# A nanobody against a Helicobacter PH domain-containing protein

The target is a PH domain-containing protein from Helicobacter; the sequence used here may be only one domain of it. The binder is a nanobody, a single antibody domain that reaches its target mainly through three loops, CDR1, CDR2 and CDR3. Structures and outcomes alike are computed, with binding judged by a model's view of the interface, and nothing here is measured.

Target sequence: MNGTKKKEIESWLDSLKIALLESDSQKAFEITQNLPFNTDFIETIQHNDNDMLEYLNIAKELITQTIHLLHENKNSTRMQLDKIRQTRLFFM

Starting nanobody sequence: QVQLVESGGGLVQAGGSLRLSCAASGRTFLIDTMGWFRQAPGKEREIVGAIRVRSGRTYYADSVRGRVTISRDYAQNTVYLQMNSLKPEDTAVYYCAATIRYLREGELSAENFDYWGQGTQVTVSS

Residues are numbered sequentially along each chain, so the nanobody numbers do not follow an antibody scheme.

## The site on the target

The site is built from helices. Leu13, Ile18, Leu20, Leu21, Ile58 and Leu62 offer greasy surface, with Tyr55 adding an aromatic ring. Around them sit the acids Glu10, Asp14, Asp51, Glu54 and Glu61, along with the basic residues Lys7 and Lys17. A binder therefore meets hydrophobic patches edged by charge, most of it negative.

In the starting model, CDR1 of the nanobody places Phe29 against target Leu62 and Gln65, and Leu30 against Lys17 and Leu21. Its Asp32 pairs with Lys17 but also lies near the like-charged Glu54. In CDR2, Arg54 and Arg57 form salt bridges with Glu61 and Asp51. CDR3 adds Ile100, Arg101, Tyr102 and Arg104, which together run along Lys17, Asp14, Glu10, Tyr55 and Lys7.

Each step below changes the parent sequence, meaning the best design so far.

## Step 1: Arg54→Val

This mutation is in CDR2. Entry for the Arg54→Val variant: predicted to be an impaired binder, so the parent sequence stays as it is. Arg54 forms a salt bridge with target Glu61. Valine is short and uncharged and cannot replace that pairing, which probably accounts for the loss. The variant's own pose is too uncertain to show what valine does instead.

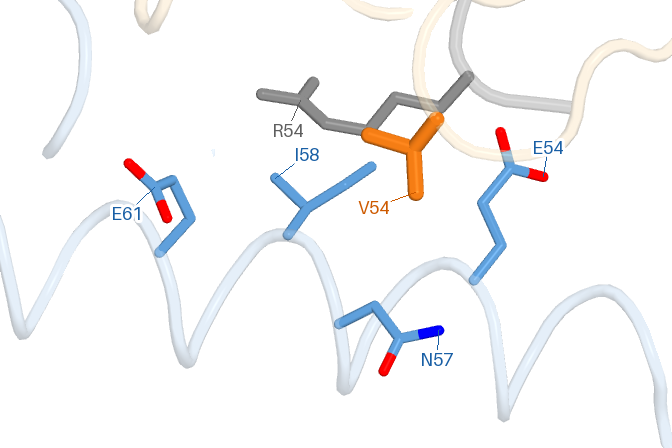
Arg54→Val, with the old side chain in gray, the new one in orange and target residues Glu54, Asn57, Ile58 and Glu61 in blue. The close-ups each come from a single predicted structure, whose polar contacts are dashed; the text counts only contacts that most of the models share.

## Step 2: Tyr102→Thr

This mutation is in CDR3. Computed for Tyr102→Thr: essentially unaltered binding to the target, and the parent sequence is kept. Tyr102 lies against target Glu10 and Tyr55, while its backbone hydrogen-bonds to Asp14. Threonine keeps all of this in the model and adds a side-chain hydrogen bond to Asp14. That polar contact may make up for the lost aromatic ring.

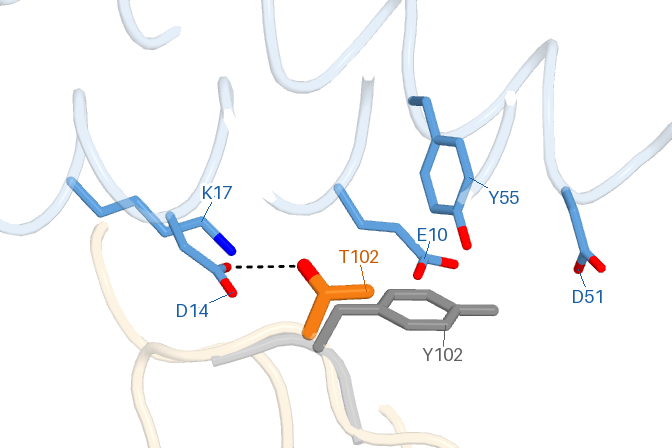
Tyr102→Thr beside target residues Glu10, Asp14, Lys17, Asp51 and Tyr55.

## Step 3: Leu30→His

This mutation is in CDR1. Leu30→His against the target: predicted to be strongly unfavorable, and it is not carried forward. Leu30 rests on target Leu21 and the side chain of Lys17. Histidine is more polar, so it is likely a poorer match for this greasy spot. The model gives no dependable placement for it, so its new contacts remain unknown.

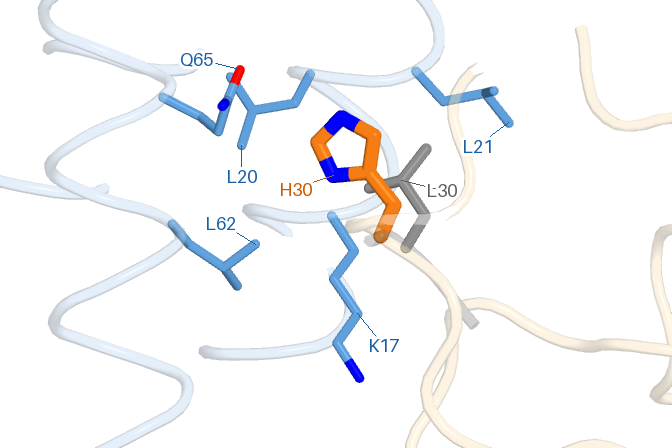
Leu30→His near target residues Lys17, Leu20, Leu21, Leu62 and Gln65.

## Step 4: Arg54→Pro

This mutation returns to CDR2. There is reason to expect that Arg54→Pro makes binding to the target weaker, and the parent sequence again stands. What is at stake is the same salt bridge to target Glu61. Proline carries no charge, so it cannot form that bridge, which is the likeliest reason for the predicted loss. How the loop settles around proline cannot be read from the model with confidence.

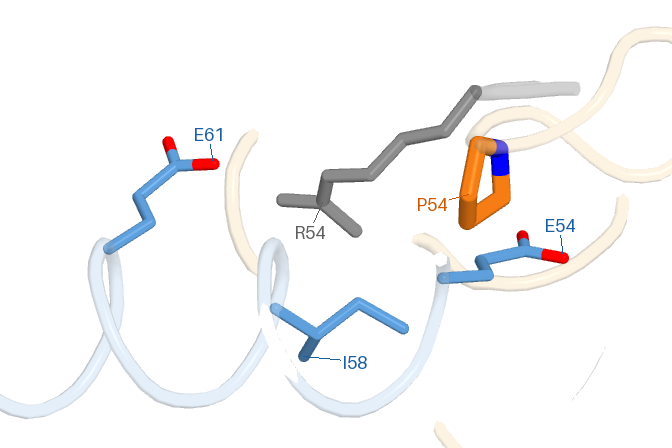
Arg54→Pro, laid onto the earlier design's pose, with target residues Glu54, Ile58 and Glu61.

## Step 5: Arg54→Gly

The same position now receives the smallest residue of all. The Arg54→Gly variant is predicted to be a severely impaired binder, and it is set aside. Glycine has no side chain to reach target Glu61, so the salt bridge goes and nothing fills its place. That plausibly explains the direction of the result. Why the drop is larger than with valine or proline is unclear, because this variant's pose is also unreliable.

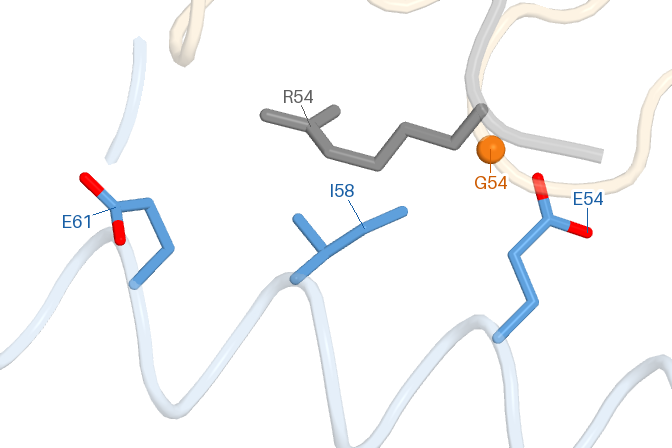
Arg54→Gly facing target residues Glu54, Ile58 and Glu61.

## Step 6: Leu30→Phe

This mutation is at the CDR1 position tested earlier with histidine. Computed for Leu30→Phe: tighter binding to the target, and the variant becomes the new parent sequence. Leu30 touches target Lys17 and Leu21; Phe30 keeps both and extends to Leu20 and Leu62. A larger hydrophobic side chain probably covers more of this greasy patch.

Other contacts shift too. Nanobody Arg52 gains a salt bridge with target Glu54, Ser55 a hydrogen bond to Glu54, and Tyr102 one to Asp51. Arg27 loses its hydrogen bonds to Ser23 and to the backbone of Leu20.

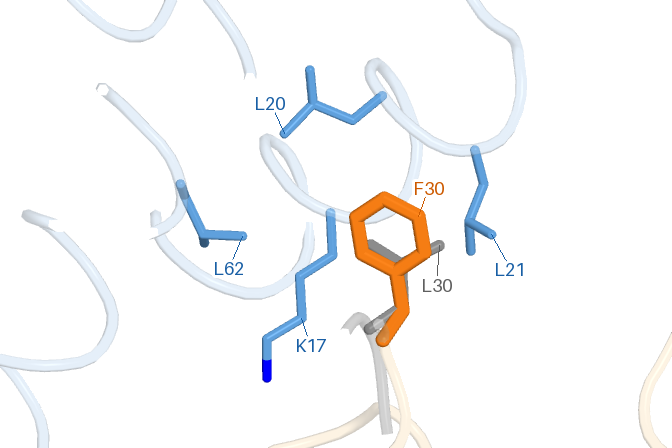
Leu30→Phe against target residues Lys17, Leu20, Leu21 and Leu62.

## Step 7: Arg57→Ala

This mutation is in CDR2. Arg57→Ala against the target: predicted to be highly unfavorable, and the parent sequence is unchanged. In the current parent, Arg57 forms salt bridges with both Asp51 and Glu54 of the target. Alanine is small and neutral, so it can make neither. Losing a positive charge that sits between two acids is the probable cause, although the variant's pose is not firm enough to confirm it.

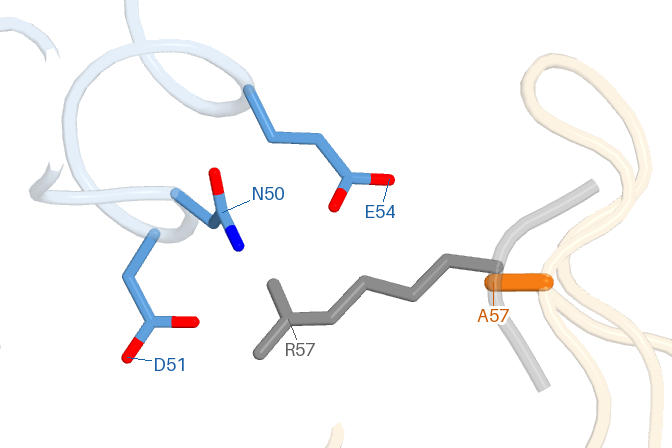
Arg57→Ala near target residues Asn50, Asp51 and Glu54.

## Step 8: Ile100→Thr

This mutation is in CDR3. There is reason to expect that Ile100→Thr makes binding to the target much weaker, and it is dropped. Ile100 has two roles: its backbone hydrogen-bonds to target Lys17, and its side chain sits against Leu21. Threonine is more polar and offers less greasy surface, so it likely suits Leu21 less well. Whether the backbone bond survives cannot be told, since the model does not commit to a pose.

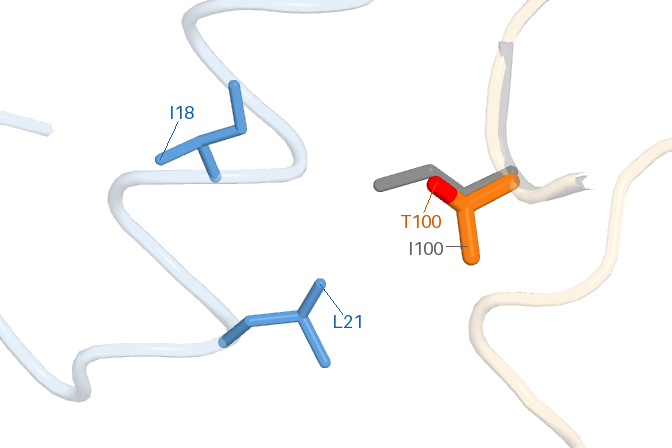
Ile100→Thr, laid onto the earlier design's pose, beside target residues Ile18 and Leu21.

## Step 9: Phe29→Ser

This mutation is in CDR1, next to the new Phe30. The Phe29→Ser variant is predicted to be a badly impaired binder, and the parent sequence is retained. In this parent, Phe29 lies against target Gln65. Serine is small and polar and gives up nearly all of the aromatic bulk, which may be why the prediction falls so far. No trustworthy contacts are available for the serine itself.

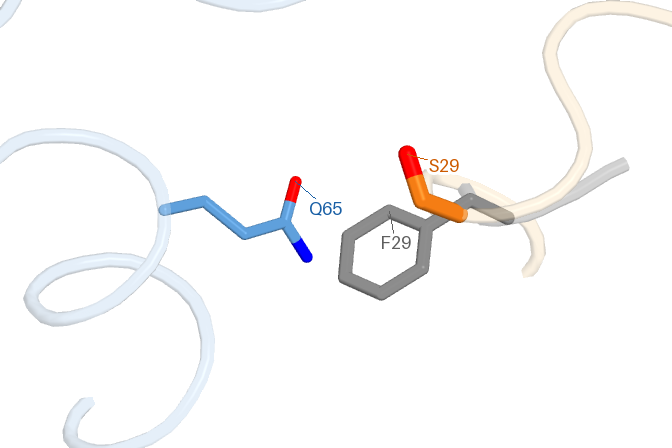
Phe29→Ser with target residue Gln65.

## Step 10: Phe29→Leu

A hydrophobic residue now takes the same place. Computed for Phe29→Leu: far weaker binding to the target, so phenylalanine remains. Leucine is still greasy, but it is smaller than phenylalanine and has no ring. The result suggests that hydrophobic character alone does not satisfy this position. The lone contact with target Gln65 hardly explains so large a loss, and the variant's uncertain pose adds no further clue.

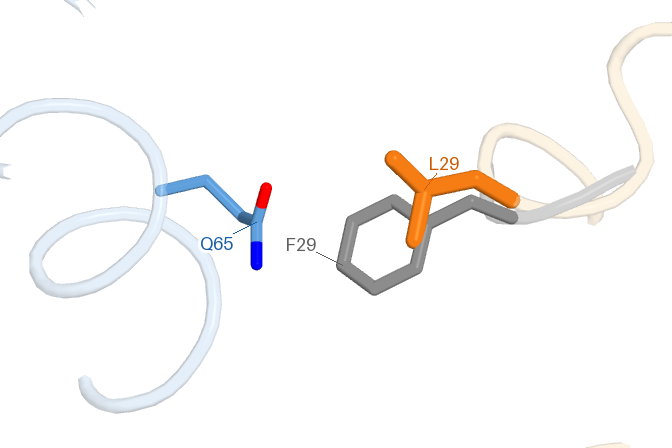
Phe29→Leu, laid onto the earlier design's pose, near target residue Gln65.

## Step 11: Arg104→His

This mutation is in CDR3. Arg104→His against the target: predicted to have almost no effect, and the parent sequence is kept. Arg104 forms a salt bridge with target Glu10 but also sits near the like-charged Lys6. Histidine stays against Glu10 and hydrogen-bonds to it, which may be enough to preserve the balance.

Elsewhere, nanobody Arg54 gains contact with target Glu61. Asp32 loses its salt bridge with Lys17, Arg101 its contact with Asp14, and Tyr102 its backbone hydrogen bond to Asp14.

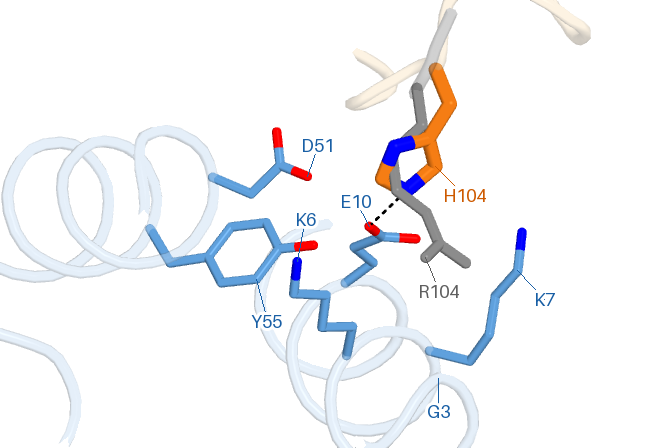
Arg104→His among target residues Gly3, Lys6, Lys7, Glu10, Asp51 and Tyr55.

## Step 12: Asp32→Asn

This mutation is in CDR1. There is reason to expect that Asp32→Asn makes binding to the target much stronger, and it joins Leu30→Phe in the parent sequence. The gain comes despite the loss of a salt bridge between Asp32 and target Lys17; Asn32 makes only slight contact with Lys17 and Glu54. Removing a negative charge from a site rich in acids may be worth more than that one pairing.

The neighbors also move. Phe29 shifts from target Gln65 onto Ile58 and Leu62, and Arg27 exchanges a hydrogen bond to the backbone of Leu21 for one to Gln65. Arg52 loses its salt bridge with Glu54.

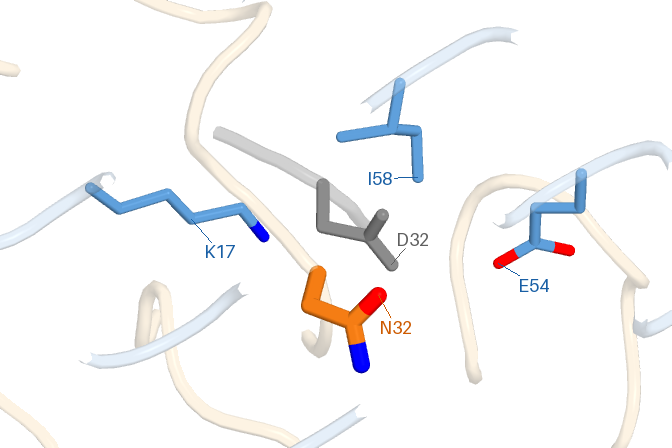
Asp32→Asn near target residues Lys17, Glu54 and Ile58.

## Step 13: Thr33→Ser

This mutation is also in CDR1. The Thr33→Ser variant is predicted to be an improved binder, and it is carried forward as the new parent sequence. Neither threonine nor serine keeps a lasting contact with the target. The change removes only a methyl group, and the contacts do not explain the gain.

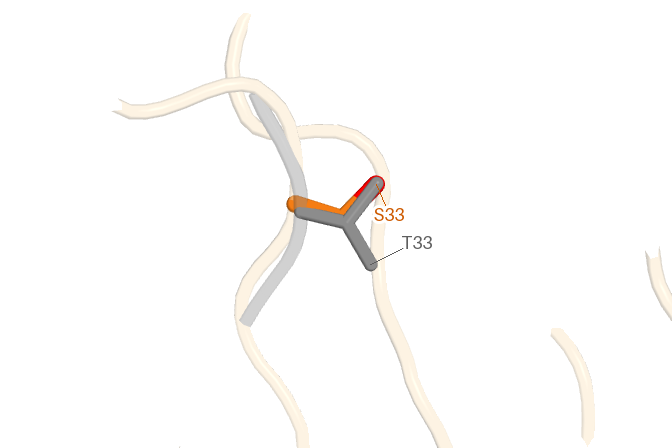
Thr33→Ser, with no target residue close enough to be drawn.

## Step 14: Phe29→Leu

This mutation is tested again, now in a parent that also carries Asn32 and Ser33. Computed for Phe29→Leu: far weaker binding to the target, and the parent sequence stays. Phe29 now covers target Ile58, Glu61 and Leu62, whereas Leu29 keeps only Glu61. The smaller side chain probably leaves the greasy part of the patch uncovered.

Nanobody Arg54 gains a salt bridge with target Glu54, but this does not rescue the prediction. Tyr102 loses its hydrogen bond to Glu54, and Arg104 its contact with Lys7.

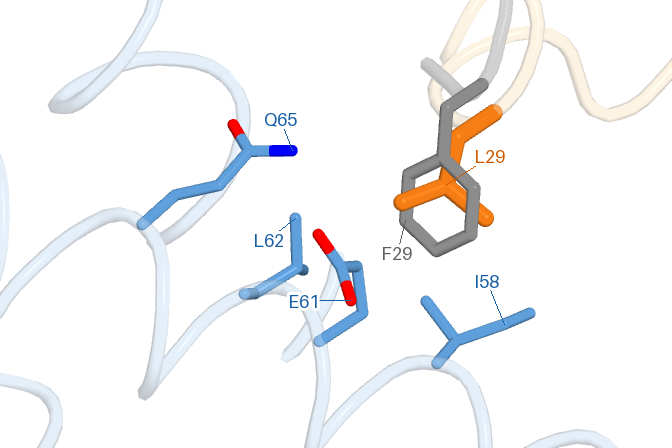
Phe29→Leu in the updated parent, with target residues Ile58, Glu61, Leu62 and Gln65.

## Step 15: Phe29→Ser

Serine also returns in the updated parent. Phe29→Ser against the target: predicted to be very unfavorable, and it is rejected. The contacts with target Ile58, Glu61 and Leu62 disappear, leaving serine with a faint touch on Gln65. A small polar side chain likely cannot replace the ring on this surface. Tyr102 also loses its hydrogen bond to Glu54.

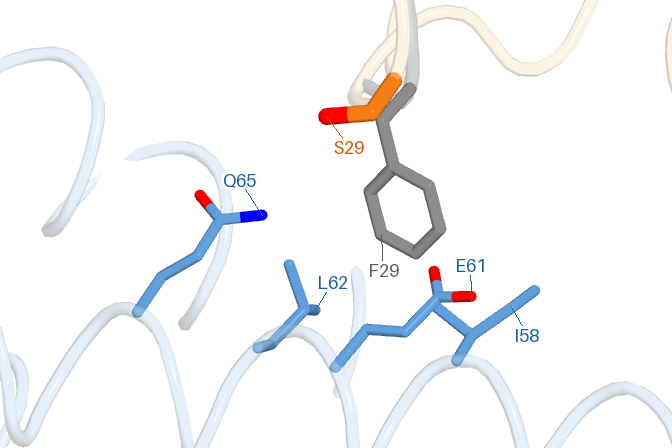
Phe29→Ser in the updated parent, with target residues Ile58, Glu61, Leu62 and Gln65.

## Step 16: Arg52→Tyr

This mutation is in CDR2. There is reason to expect that Arg52→Tyr makes binding to the target weaker, and arginine is kept. Arg52 has only a marginal contact with target Glu10, and Tyr52 has no stable one. Losing a positive charge near the target's acids may contribute, as may the loss of Tyr102's hydrogen bond to Glu54, but the contacts offer only a partial explanation.

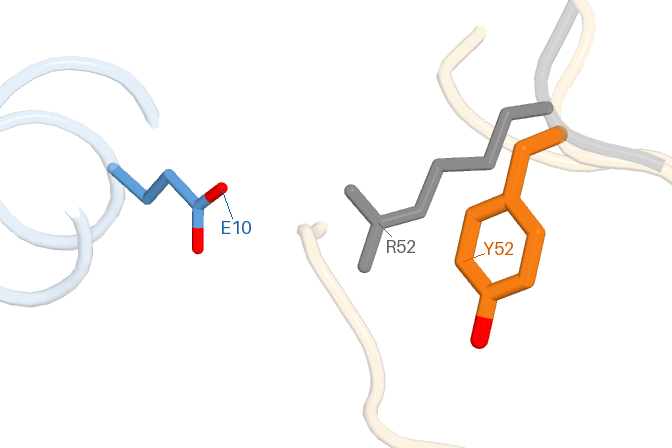
Arg52→Tyr near target residue Glu10.

## The final design

The best design carries Leu30→Phe, Asp32→Asn and Thr33→Ser, all in CDR1. It is predicted to bind far better than the starting nanobody, and the model is confident of its interface.

Final nanobody sequence: QVQLVESGGGLVQAGGSLRLSCAASGRTFFINSMGWFRQAPGKEREIVGAIRVRSGRTYYADSVRGRVTISRDYAQNTVYLQMNSLKPEDTAVYYCAATIRYLREGELSAENFDYWGQGTQVTVSS

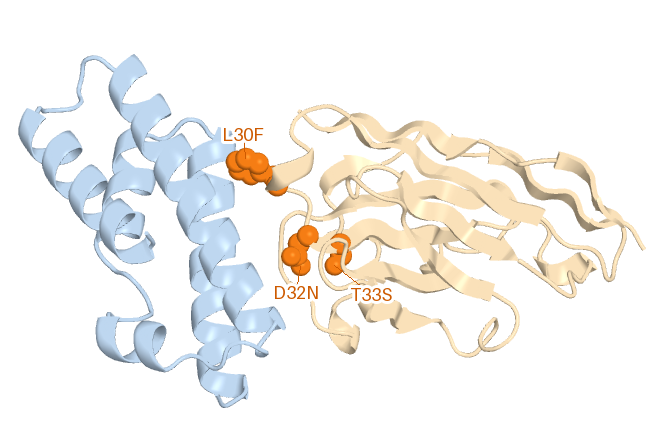
The whole final complex, with the target in pale blue, the binder in pale orange and the side chains that differ from the start as orange spheres.

## What this target wants from a binder

The predictions favor a hydrophobic CDR1 resting on the target's greasy helical surface. Position 29 needs phenylalanine: leucine and serine both fail badly in two different parents. Position 30 also favors a large hydrophobic side chain, with phenylalanine ahead of leucine and histidine far behind. At position 32, neutral asparagine is preferred to aspartate, though neighboring contacts move with it. Serine is favored at position 33 for reasons the contacts do not show.

CDR2 should keep its positive charges. Arg57 faces target Asp51, and alanine there is costly. Arg54 outperforms valine, proline and glycine, although no other charged or long polar residue is tested, so charge and length cannot be separated. Arg52 is preferred to tyrosine, with a less certain cause.

In CDR3, Ile100 belongs against target Leu21, and threonine is a poor substitute. Positions 102 and 104 look more forgiving, since threonine and histidine leave the prediction nearly unchanged. Each is tried only once, in an earlier parent, so that tolerance may not extend to the final design.

The changes to avoid are small or polar side chains at 29, 30 and 100, and neutral replacements for the CDR2 arginines. A salt bridge is not automatically worth keeping, either: Asp32 has one with Lys17, yet the prediction improves without it.